The binder covers a patch of the target built around a strand, L67 to V69, and the helical residues Y51, D54, D55, I58, Y64, R65, R66 and L86, with loop residues such as P41 and P71 at its edges. The target is a DUF218 domain-containing protein from Corynebacterium, possibly just one domain of it, and the binder is a nanobody. All structures here are computed, and outcomes are read from a prediction model's interface score rather than measured.

Target sequence: MFRKESTILVLGSKVRGAQPGHVLRWRLEHALELSRHTTGPIVVSGKGEAYVMDDWLIRHGVDYRRLIVEPEATSTNENIENAHALLPDTHEWLVVTSDFHKLRTLAWARHLGVPIRVSSAVTKPPFRVNNFVRECFALPHSLLRIAWRRLLA

Starting nanobody, numbered sequentially along the chain: EVQLVESGGGLVQPGGSLRLSCAASGRTFSRYNMAWFRQAPGQEREFVAGIRPSSEFTLYADSVRGRFTNSRDNSKNTLYLQMNSLRAEDTAVYYCAANSSLIRKDLENPSGFDYWGQGTLVTVSS

Co-folded model of the target and the binder:
Amino acid sequence: MFRKESTILVLGSKVRGAQPGHVLRWRLEHALELSRHTTGPIVVSGKGEAYVMDDWLIRHGVDYRRLIVEPEATSTNENIENAHALLPDTHEWLVVTSDFHKLRTLAWARHLGVPIRVSSAVTKPPFRVNNFVRECFALPHSLLRIAWRRLLA
Amino acid sequence: EVQLVESGGGLVQPGGSLRLSCAASGRTFSRYNMAWFRQAPGQEREFVAGIRPSSEFTLYADSVRGRFTNSRDNSKNTLYLQMNSLRAEDTAVYYCAANSSLIRKDLENPSGFDYWGQGTLVTVSS
């Protein structure tokens, strides 16, 4: 059970000019639906993507007063780090990302000590296989980065 | 630090038009929330129009909706307010305001803005 006052974090993905690409649009549609059941802030995060996400959500009816734009993050760990720095008193983040990206998101959040719950957007077939294949390489790479950071403490 | 300079104010008859400009200097104009406020003598500053860092969202006070158009040109670091169908109650000093906060900010609240211009006087009189 997530709280009505939950703070939403939407992770960025590819844009096409001023419009979200397919993966990002599915994340935004999922976030829009969650926003109807929550009252807390909504953070949109990603360099080159966050302003597109902000505009899309506002045009689809989200109150702009809920929206916080984090436009500098270039990686999953930065998405989480930067969002938490903006709102450090958040008890638990409701993170919107794609189904294929869920495990890597959880791994980074656990390493960073940021309490999150992932609510995944479903990735549809033309993009599903390619993104899951990419995650087969990206997840181990992130786990190695995490291990290295812990050894160098 | 951002410096804001308003221009375009003047005397105009009711029903007339004016275009205000706010030239911004300094860092990263495109990352700022921008807004127009106005202040008539003896009154508090009143929200007129606001625009988020994306130029796609503009919020208007009810009293000016449909008559004023707020826009920004990030290549020229300039915020514009096109004022049409002017009325006597639009007479005020118009201020340009900006904040660089990445934190949630209400565009309608003047206390949330860090940077202000000097103001430009608009007088609507027959």
């Amino acid at each position: 059970m997530f709280r009505k006052e939950s703070t939403i974090l939407v992770l960025g993905s590819k844009v096409r000019g001023a419009q979200p690409g397919h993966v990002l649009r599915w994340r935004l549609e999922h976030a829009l639906e969650l926003s109807r059941h929550t009252t807390g802030p909504i953070v949109v995060s990603g360099k080159g993507e966050a302003y597109v996400m902000d505009d899309w959500l506002i045009r689809h009816g989200v109150d702009y007063r809920r929206l916080i734009v984090e436009p500098e993050a270039t990686s999953t760990n930065e998405n989480i780090e930067n969002a938490h720095a903006l709102l450090p008193d958040t008890h638990e983040w409701l993170v919107v990302t794609s189904d294929f990206h869920k495990l890597r998101t959880l791994a980074w959040a656990r390493h960073l000590g940021v309490p999150i719950r992932v609510s995944s957007a479903v990735t549809k077939p033309p993009f599903r296989v390619n993104n899951f294949v990419r995650e087969c390489f990206a997840l181990p790479h992130s786990l190695l980065r995490i291990a290295w950071r812990r050894l160098l403490a | 630090e951002v410096q804001l300079v308003e221009s375009g104010g003047g005397l105009v008859q009711p029903g007339g038009s004016l275009r205000l400009s706010c030239a911004a200097s300094g860092r990263t104009f495109s990352r700022y929330n921008m807004a127009w406020f106005r202040q008539a003598p003896g009154q508090e500053r009143e929200f007129v129009a606001g625009i988020r860092p994306s130029s796609e969202f503009t919020l208007y006070a009810d009293s000016v909706r449909g008559r004023f158009t707020n826009s920004r040109d990030n290549s020229k670091n300039t915020l514009y307010l096109q004022m049409n169908s002017l009325r006597a109650e639009d007479t005020a000093v118009y201020y340009c305001a900006a904040n660089s906060s990445l934190i949630r900010k209400d565009l309608e609240n003047p206390s949330g803005f860090d940077y202000w211009g000097q103001g430009t006087l608009v007088t609507v009189s027959s």

Every edit is in the nanobody. Each mutant is built on, and compared with, the best design so far, which I call the reference.

The I103E mutant, in CDR3, outperforms the starting design in silico and becomes the reference. The isoleucine only grazes target I68, and the glutamate just grazes target L67 and I68. The gain may come from the loop resettling: binder S101 now rests against target V69 and binder D106 against target R65, while binder L102 leaves target P71.

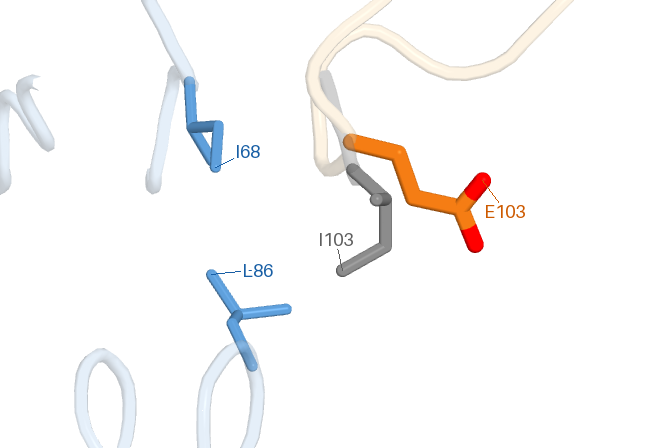
I103E beside target I68 and L86, with the old side chain gray, the new one orange and target residues blue. The close-ups each come from a single predicted structure, whose polar contacts are dashed; the description keeps to bonds found in a majority of the models.

S54G, in CDR2, comes out level with the reference and is not adopted. The serine hydrogen-bonds to target D55, whereas glycine hardly reaches it, so that bond appears dispensable.

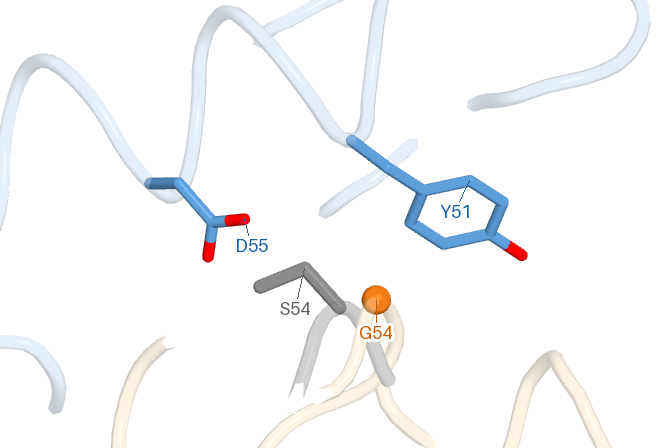
S54G with target Y51 and D55.

Pairing S54G with S101A in CDR3 gives a mutant that is superior by the score, and both edits carry forward. Alanine keeps the serine's backbone-to-backbone hydrogen bond and packing with target V69, and the backbone of binder S30 gains a bond to target Y51. Since S54G alone is neutral, S101A is the likelier contributor, perhaps because a methyl group suits the valine better than a hydroxyl does.

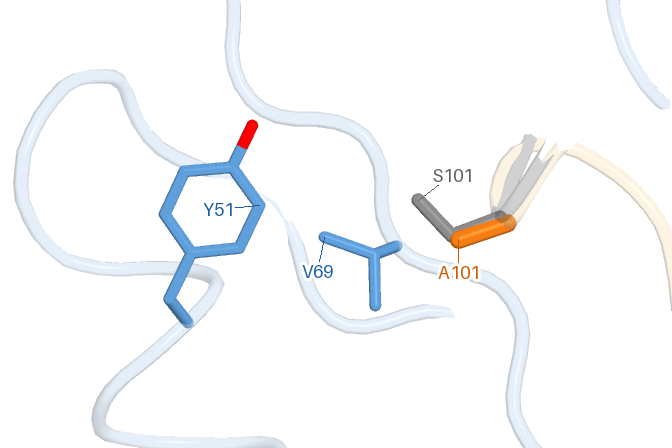
S101A near target Y51 and V69.

L102I, in CDR3, underperforms badly in silico. Leucine lies against target L86, and isoleucine keeps that contact while adding target P71, so the contacts don't explain the drop. Branching close to the backbone may strain the loop.

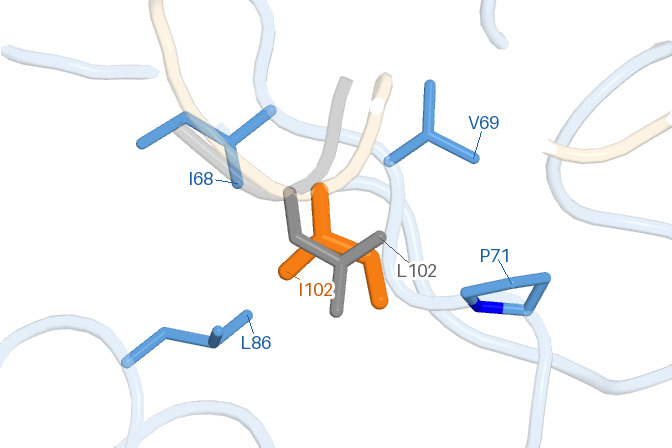
L102I among target I68, V69, P71 and L86.

With R52P and G54S together in CDR2, the mutant is far inferior by the score, and the model cannot place the nanobody with confidence. In the reference, binder R52 forms a salt bridge with target D54 and lies across target I58 and Y64. Proline offers neither the charge nor the reach, and it restricts the backbone. Serine at 54 was tolerated earlier, making R52P the main suspect.

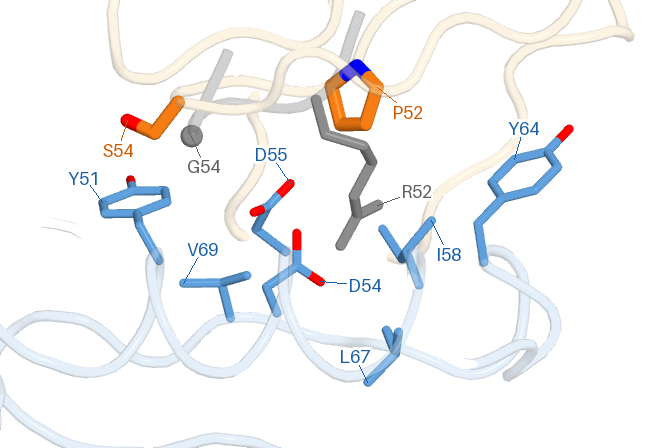
R52P and G54S facing target residues including Y51, D54, D55, I58 and Y64.

The mutant combining E56S in CDR2 with L107F in CDR3 underperforms by a wide margin in silico. Serine replaces a like-charge approach to target D55 with a hydrogen bond, and phenylalanine retains the leucine's backbone bond and packing with target Y64. Both look reasonable as chemistry, so the cause is unclear.

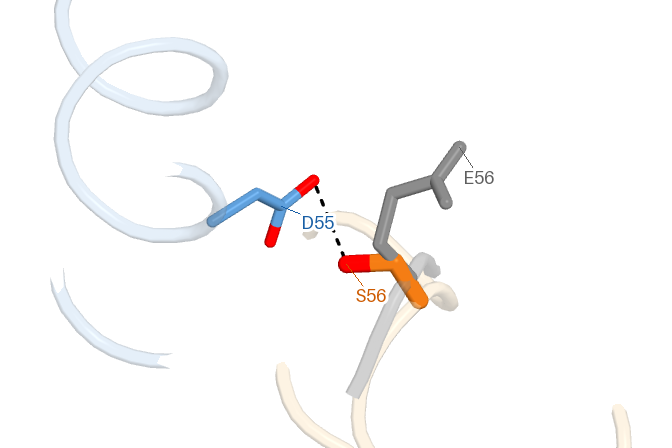
E56S next to target D55.

S30D in CDR1 plus P53A in CDR2 is much inferior by the score. Position 30 loses its backbone bond to target Y51, and alanine only brushes the ring that the proline leaned on. Binder A101 also loses its backbone bond to target V69. Loosening the hold on the tyrosine may unsettle the neighbouring contacts, though either edit could be responsible.

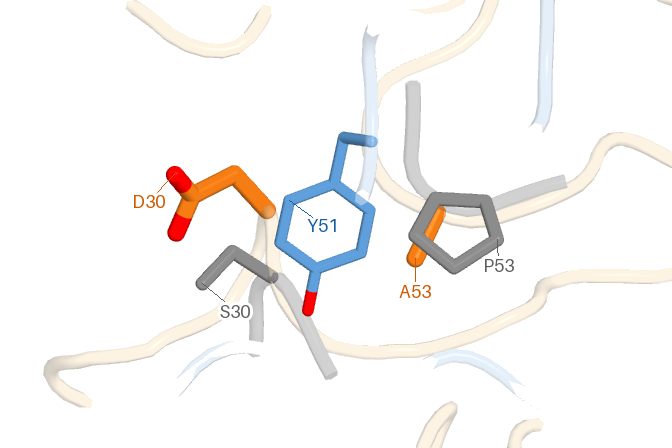
P53A and S30D around target Y51.

For S55Y in CDR2 with L107N in CDR3, the result is a heavy underperformance in silico. Tyrosine makes no more contact with target D55 than serine did. Asparagine preserves the contacts with target Y64, but puts a polar amide where leucine met the ring, plausibly a poorer match. Binder S30 also loses its bond to target Y51.

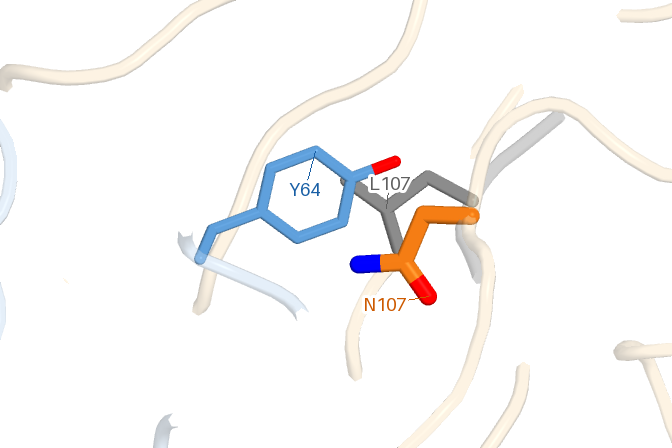
L107N against target Y64.

G54N with L107M is far inferior to the reference by the score. Asparagine makes fuller contact with target Y51 than glycine does, and methionine keeps both interactions with target Y64. Nothing in those contacts accounts for the result. Every replacement of binder L107 accompanies a large drop, which suggests that leucine's shape matters, but none is tested alone.

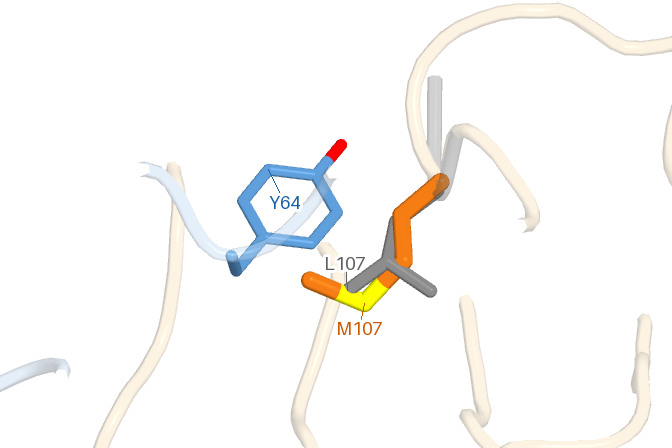
L107M against target Y64.

On its own, E56D underperforms in silico. The shorter acid trades contact with target D55 for a salt bridge to target R59, while binder R52 slips off target I58. The packing lost may be worth more than the charge pair gained.

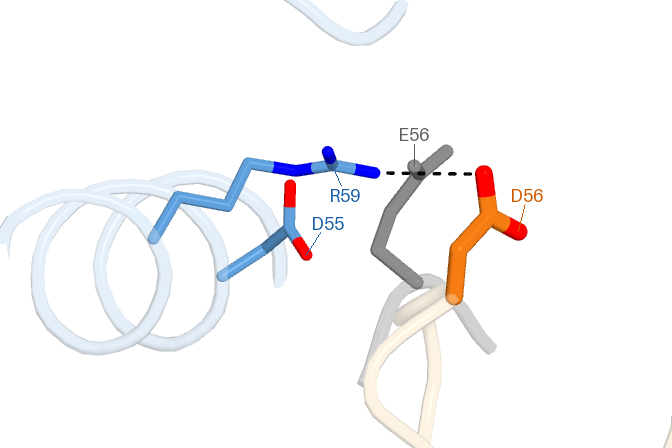
E56D with target D55 and R59.

By the score, the CDR3 pair A101Y and D106E is greatly inferior. Tyrosine makes no stable contact with the target, giving up alanine's backbone bond and packing with target V69, probably because the ring is too large to fit there. Glutamate keeps the salt bridge to target R65 but loses the aspartate's hydrogen bond to target Y64.

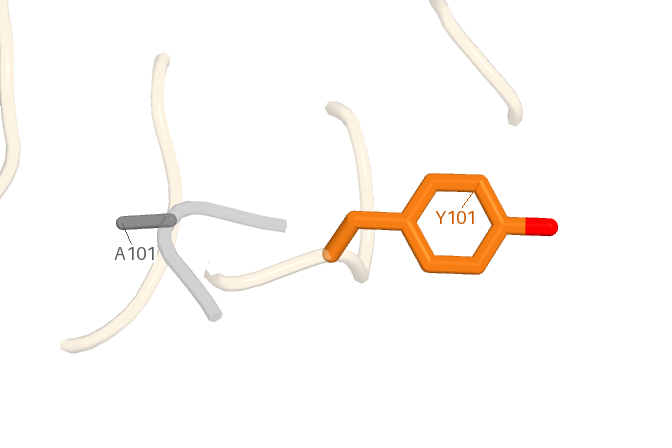
A101Y, with the old binder overlaid on the new pose and no target residue near enough to draw.

E56Q together with E108F in CDR3 underperforms the reference in silico. Glutamine stays against target D55 without the like charge, but phenylalanine forfeits the glutamate's salt bridge to target R65. Binder L59 and D106 lose contacts with target Y64, and binder R31 its salt bridge to target E72. These losses may outweigh any relief of repulsion.

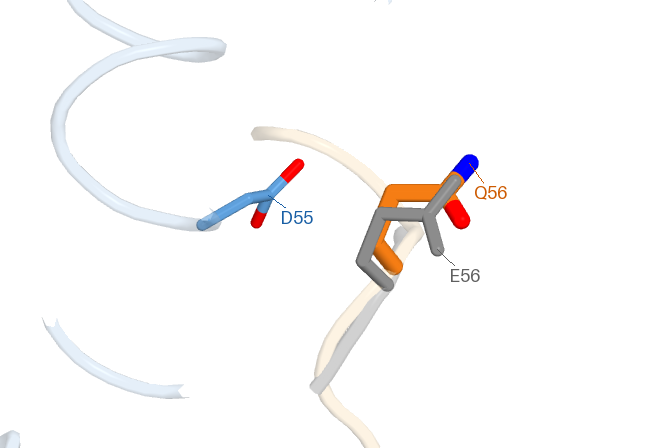
E56Q beside target D55.

The mutant carrying R31N in CDR1 and L102A in CDR3 is superior by the score and takes over as the reference. Arginine's salt bridge to target E72 disappears. In exchange, asparagine nestles against target Y51, V69 and P71, bonding to Y51 through its own backbone and to the backbone of V69 as well. Alanine still reaches target L86, and binder R104 bonds to the backbone of target R65. The asparagine network is an appealing explanation, but the two edits are not separated.

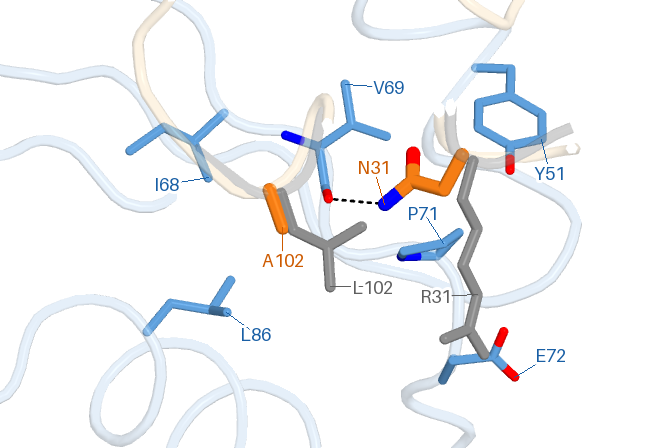
R31N and L102A with target Y51, I68, V69, P71, E72 and L86.

N31F with G54R underperforms severely in silico. Phenylalanine keeps only the packing with target Y51, losing both hydrogen bonds and the contacts with target V69 and P71. Arginine also settles against target Y51, while binder S30 loses its bond there. Extra bulk around this ring seems a poor substitute for the polar network.

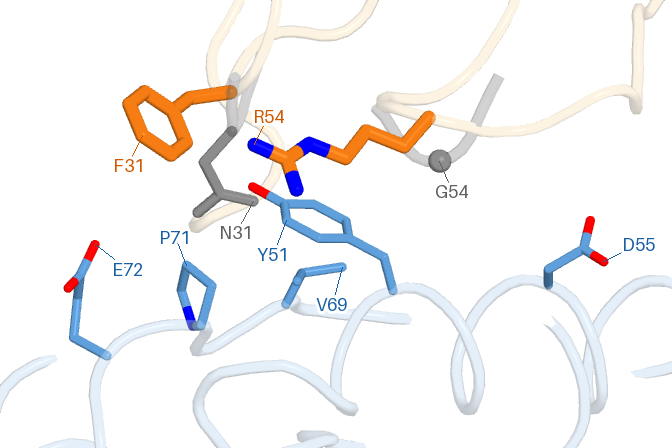
N31F and G54R near target Y51, D55, V69, P71 and E72.

P53A combined with E56F is markedly inferior by the score. Alanine still meets target Y51 and phenylalanine still meets target D55. However, binder N31 lets go of target V69, despite gaining a hydrogen bond to target Y51, and binder S30 loses its backbone bond. That bond vanishes in both P53A mutants, hinting that the proline helps position CDR1.

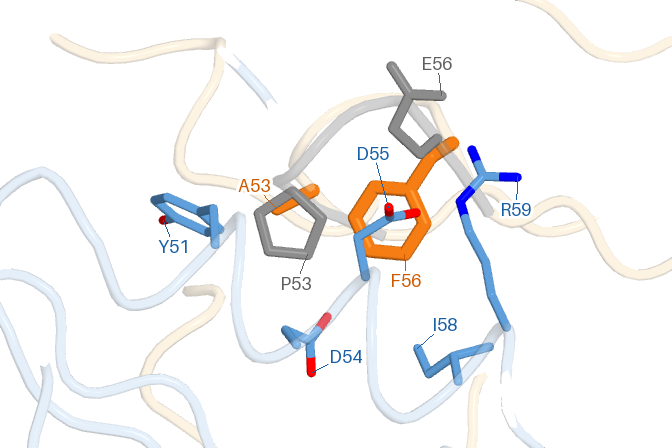
E56F and P53A with target Y51, D54, D55, I58 and R59.

The best design overall carries R31N, S54G, S101A, L102A and I103E. It far outperforms the start in silico, and its interface is predicted with confidence.

Final sequence: EVQLVESGGGLVQPGGSLRLSCAASGRTFSNYNMAWFRQAPGQEREFVAGIRPGSEFTLYADSVRGRFTNSRDNSKNTLYLQMNSLRAEDTAVYYCAANSAAERKDLENPSGFDYWGQGTLVTVSS

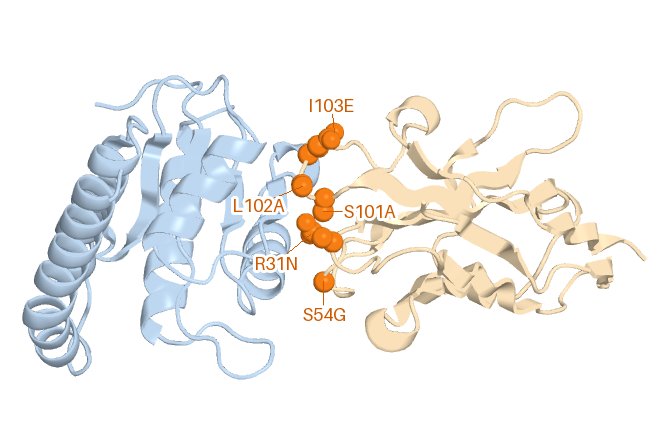
The whole final complex, with the target pale blue, the binder pale orange and the side chains that differ from the start as orange spheres.

For this target, the predictions favor a binder that engages both tyrosines and the strand. Around target Y51 and V69, that means a compact polar residue at binder position 31, as with asparagine, supported by S30, P53 and a small residue at 54. Alanine suits 101, where the backbone pairs with target V69, and the best design has alanine at 102 and glutamate at 103. On the other side, binder R52 supplies a long, positive side chain for target D54 and I58. Binder F57, L59 and L107 give target Y64 hydrophobic partners, D106 hydrogen-bonds to it, and R104 reaches target P41, I68 and the R65 backbone.

The predictions argue against isoleucine at 102 and aspartate at 56. With less certainty, because these edits come in pairs, they also disfavor proline at 52, large side chains at 31, 54 or 101, and replacing P53, L107 or E108. No mutant that changes binder E56 improves on its reference, so its like-charge approach to target D55 is no reason by itself to edit it.